# Side-chain replacements in a minibinder against a HutD family protein

Our target is a HutD family protein from Mangrovibacter.

Target sequence: MIQVWSVENLPVTRWRNGGGETREIIATPGPEGSDFLWRASIATLDKDGPFSHFSGIDRVITLLEGTGVTLTVDGKDIPLALHTPLAFSGDSTCTARITGQSQDFNIMTLRGACNAHVEVVNSAQQSHSGVCLVLSGEWQLNGSELVAGMGAWWHNEHSTIRPVSAGGKLLFCRIEEG

Starting binder: MKQVKKLREKYLKMDLTTLEFMQVFSILLNHEHDEDITPEENEAYKKLIKEIRKSFEERQRAK

Every structure and binding effect here is predicted by computation, and none is measured.

## H33E

Our first replacement is H33E, and its predicted effect on binding is neutral. On the binder's second helix, H33 touches target T22 and F54 and hydrogen-bonds to target R39. Glutamate makes a salt bridge with R39 but gives up T22, perhaps an even trade. The starting design remains the parent, the one we build on.

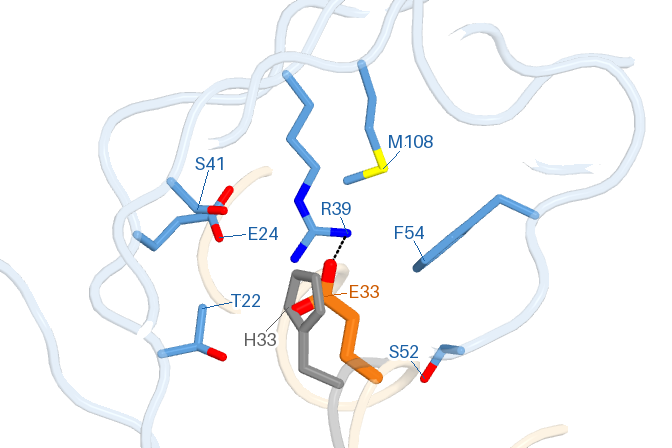
H33E, with the old side chain gray, the new one orange, and target residues, including T22, R39 and F54, blue. These views use one predicted model apiece and draw its polar contacts as dashes; the description keeps to bonds found in a majority of the models.

## E35D, D36N and R53I

So, this mutant versus the parent: we expect weaker binding. In the parent, loop residue E35 hydrogen-bonds to target S52, D36 to target R16 and N17, and third-helix R53 to target G30. The mutant cannot be placed reliably, so we cannot tell which replacement hurts. We keep the parent.

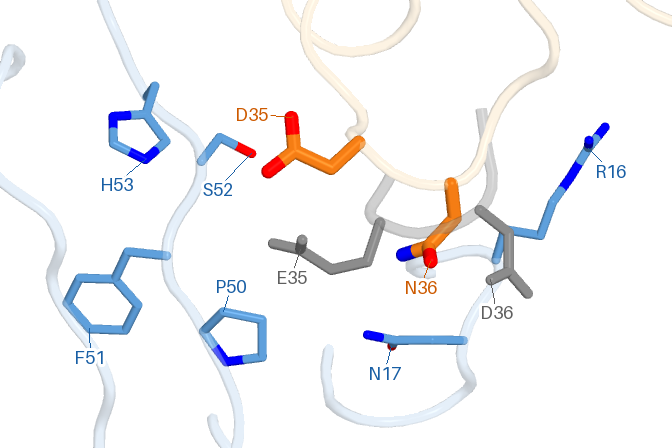
E35D and D36N near target R16, N17 and S52.

## I27M

The I27M mutant is expected to bind about as well as the parent. Binder I27, on the second helix, rests against target P11, while methionine finds no lasting partner. That contact seems to count for little, and isoleucine stays.

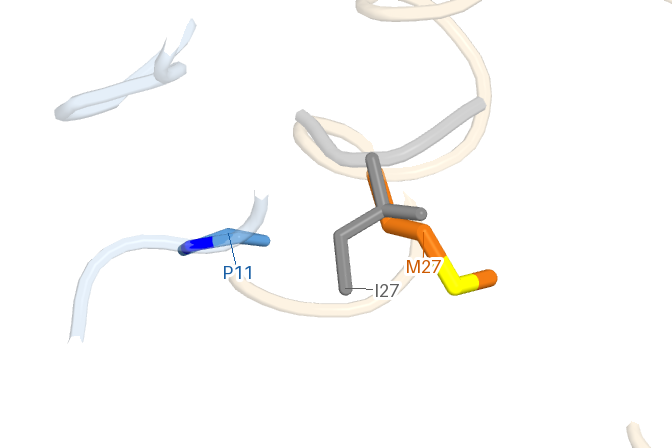
I27M beside target P11.

## T18I, E35V and I37W

Together, these replacements appear to impair predicted binding. The parent's second-helix T18 lies against target M1; in its loop, E35 bonds to target S52 and I37 grazes target R16. All become more hydrophobic or bulkier, but without a dependable model of the complex, the cause stays open. None is kept.

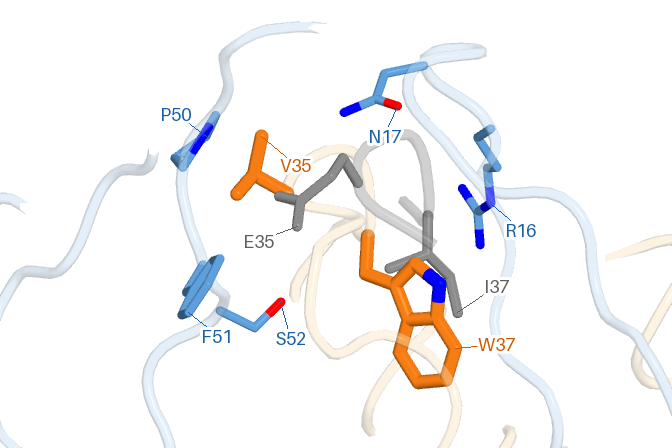
E35V and I37W near target R16, P50 and S52.

## E35P

Once E35P is introduced, the design becomes a tighter binder in the prediction. The binder's loop trades a hydrogen bond to target S52 for packing against target P50, and nearby hydrogen bonds rearrange. Proline may help by stiffening the loop while offering a nonpolar ring to its neighbour. This is our new parent.

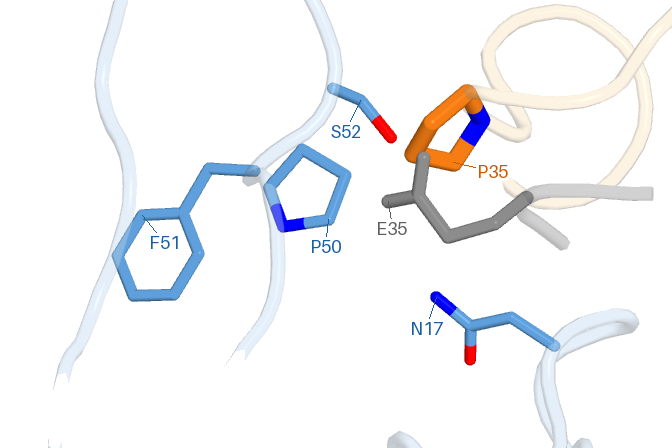
E35P near target P50 and S52.

## R53K

Next comes R53K, with an effect computed as unfavorable for binding. Either side chain hydrogen-bonds to the backbone of target G30, so the contacts don't explain the loss. Arginine's broader array of donors may suit this target loop better, and we retain it.

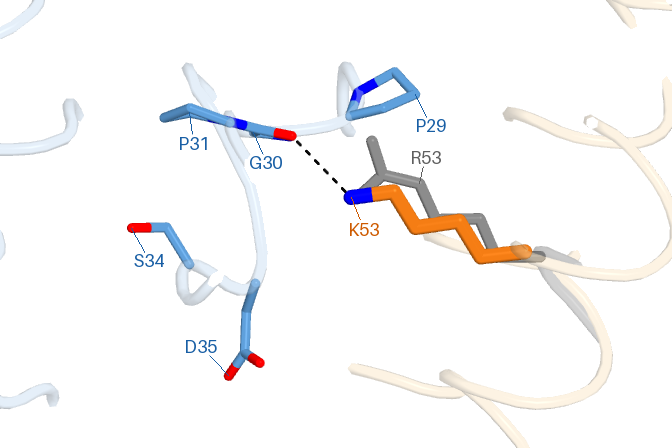
R53K near target G30, P31 and S34.

## F25W, E41Q and R53Q

So, this triple mutant against the parent: predicted binding is far weaker. The parent's second-helix F25 nestles among target A27, T28, P29, D35 and F36. On its third helix, E41 forms a salt bridge with target R16, and R53 bonds to target G30. Added bulk or lost charge could matter, but no trustworthy arrangement emerges. We discard the mutant.

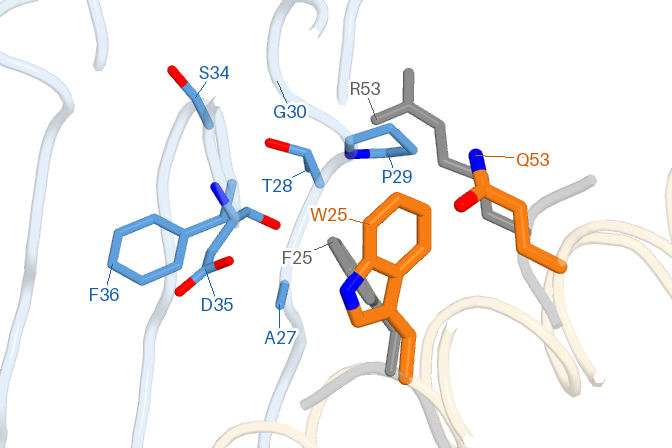
F25W and R53Q near target A27, P29, G30 and F36.

## L19N, S26F and I37Y

This mutant is predicted to bind far less avidly than the parent. On the binder's second helix, L19 touches target Q3 and W153, and S26 hydrogen-bonds to target E24 and R39; in the loop, I37 skims target R16. Asparagine sacrifices nonpolar surface, and bulky phenylalanine cannot make serine's bonds. These are only possible reasons, since the mutant's placement is uncertain. The parent stands.

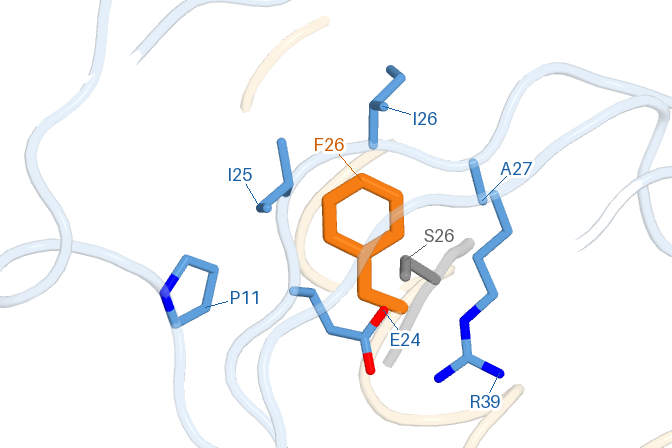
S26F near target E24, A27 and R39.

## H33D

H33D appears to improve modelled binding greatly. In this parent, H33 touches target F54 and bonds to target S52 and H53. Aspartate keeps the backbone bond to S52, hydrogen-bonds to target T22 and forms a salt bridge with target R39. Remember that glutamate, in the starting design, also pairs with R39, yet brings no gain. Charge alone therefore seems insufficient, and the shorter side chain probably fits better. We carry D33 forward.

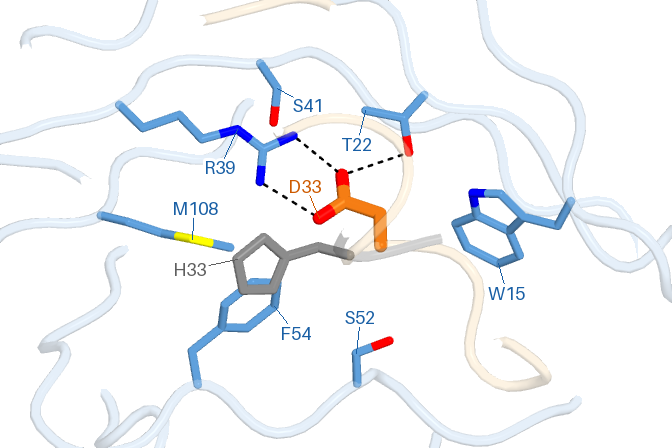
H33D near target T22, R39 and S52, with the old binder superimposed on the new pose.

## L19W, L29I and D33E

With these replacements in place, we have a weaker predicted binder. Binder W19 keeps leucine's partners, and I29, on the same helix, adds target A27 and R39 to its neighbours. Binder E33 retains the R39 salt bridge but loses the bond to target T22 and approaches negatively charged target E24. That fits a preference for aspartate, though the replacements are not separated. We keep none.

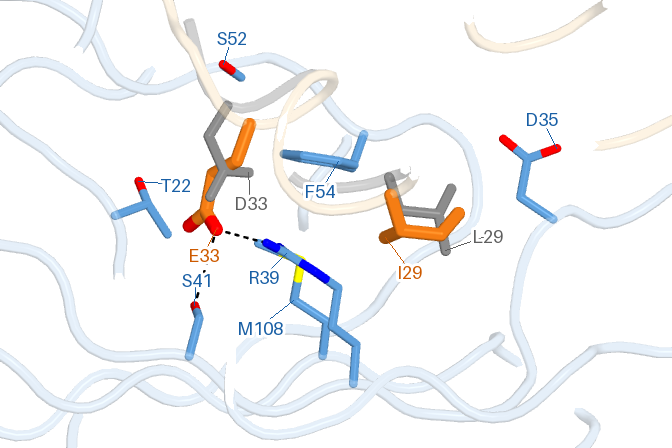
D33E and L29I near target T22, D35, R39 and F54.

## N30G

Now N30G, whose predicted effect is favorable for binding. On the binder's second helix, N30 hydrogen-bonds to target T22 and E24. Glycine only brushes them, while binder H31 gains contact with target T13. Removing the side chain may let the helix settle more comfortably against the target's strands. This mutant becomes the parent.

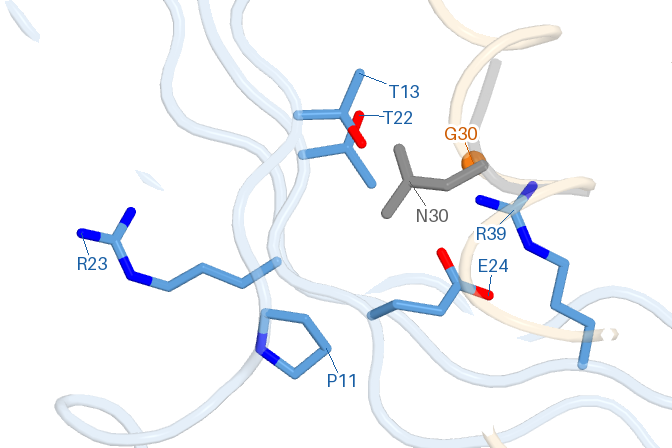
N30G near target T13, T22 and E24.

## R53H

So, R53H versus the parent: binding is computed to be weaker. Arginine bonds to the backbone of target G30, whereas histidine hardly reaches target P29 and G30. Short reach may contribute, although lysine reaches and still loses, suggesting that arginine's head group matters too. R53 stays.

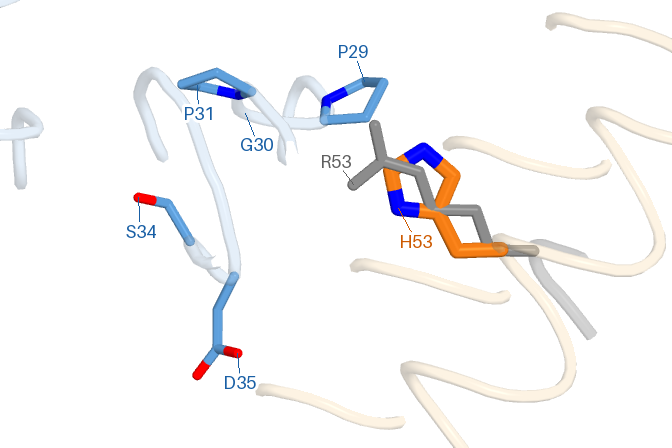
R53H near target P29, G30 and P31.

## Q23R, F25V and H31Y

This mutant is predicted to bind more avidly than the parent. All the replacements lie on the binder's second helix. R23 hydrogen-bonds to target Q3, which glutamine only grazes, and Y31 preserves histidine's contact with target T13. V25 gives up phenylalanine's packing on target A27, P29 and F36, so that ring seems dispensable here. We cannot credit any single replacement, and carry them forward together.

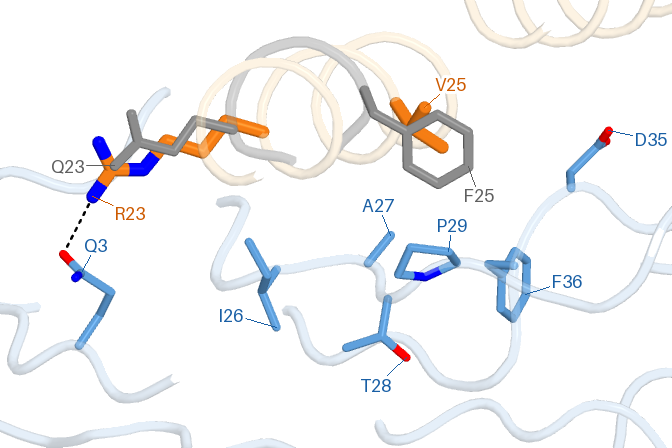
F25V and Q23R near target Q3, A27, P29 and F36.

## L29W, E32V and D34Y

These replacements appear to impair predicted binding severely. Binder W29 touches more of the target than leucine does, but second-helix V32 loses glutamate's contact with target F54. In the binder's loop, Y34 forfeits aspartate's salt bridge with target R16. Extra aromatic contact may not repay those losses, though the blame cannot be divided. The parent is unchanged.

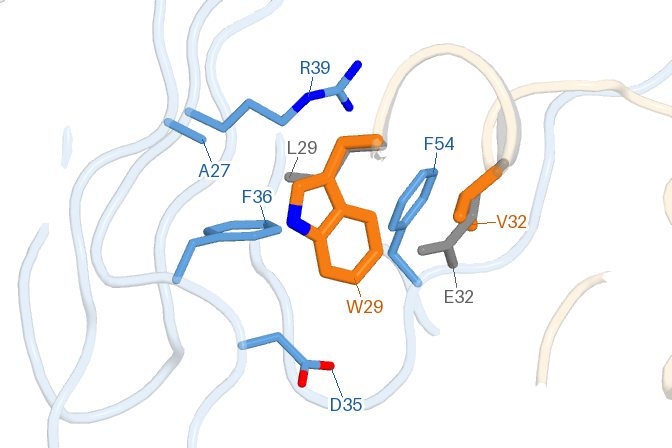
L29W and E32V near target D35, F36, R39 and F54.

## M22E

Once M22E goes in, we expect a much weaker binder. From the binder's second helix, M22 lies against target M1, I26, T28, P29 and W153. Glutamate holds no stable contact, the binder shifts, and its T18 and L19 leave target M1. This largely nonpolar patch probably tolerates charge poorly, and we keep methionine.

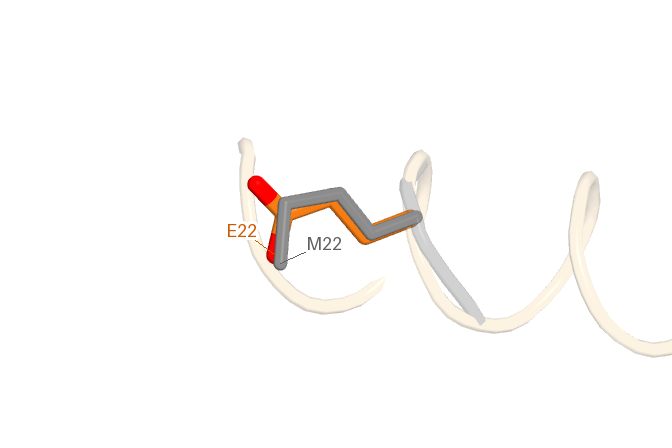
M22E, with the old binder superimposed on the new pose and no target residue close enough to draw.

## I37W

For I37W, the computed effect is strongly unfavorable for binding. Both side chains lean on target R16, and binder D36 even gains a backbone bond to it, so the contacts leave this result unexplained. Tryptophan might strain the binder's loop. We retain isoleucine.

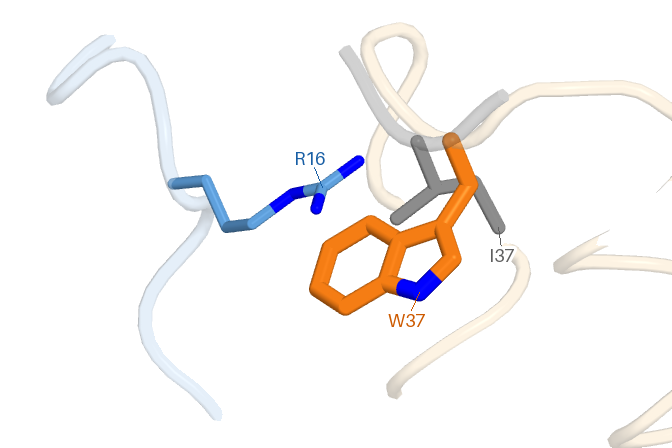
I37W beside target R16.

## What this target wants from a binder

The best design carries Q23R, F25V, N30G, H31Y, H33D and E35P, and is predicted to bind far better than the start.

Final binder: MKQVKKLREKYLKMDLTTLEFMRVVSILLGYEDDPDITPEENEAYKKLIKEIRKSFEERQRAK

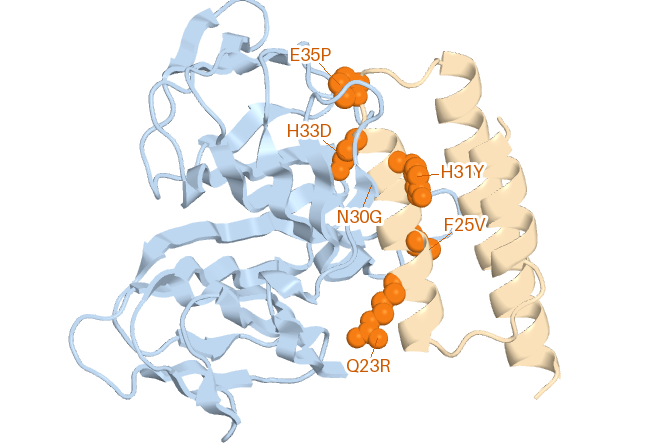
The whole final complex, with the target pale blue, the binder pale orange, and side chains that differ from the start as orange spheres.

Along the binder's second helix, the predictions favor nonpolar M22, with L19 alongside, against target M1 and W153. They favor tiny glycine at binder position 30 and a short acid at 33, facing target T22 and R39. Binder R23, V25 and Y31 are supported only as a set.

In the binder's loop, they favor proline at 35 against target P50, and on its third helix, arginine at 53 for the backbone around target G30. The best model also pairs binder S26 with target E24, and acidic binder D34 and E41 with target R16, though none is tested alone.

The predictions argue against an acid at binder position 22, tryptophan at 37, and lysine or histidine at 53.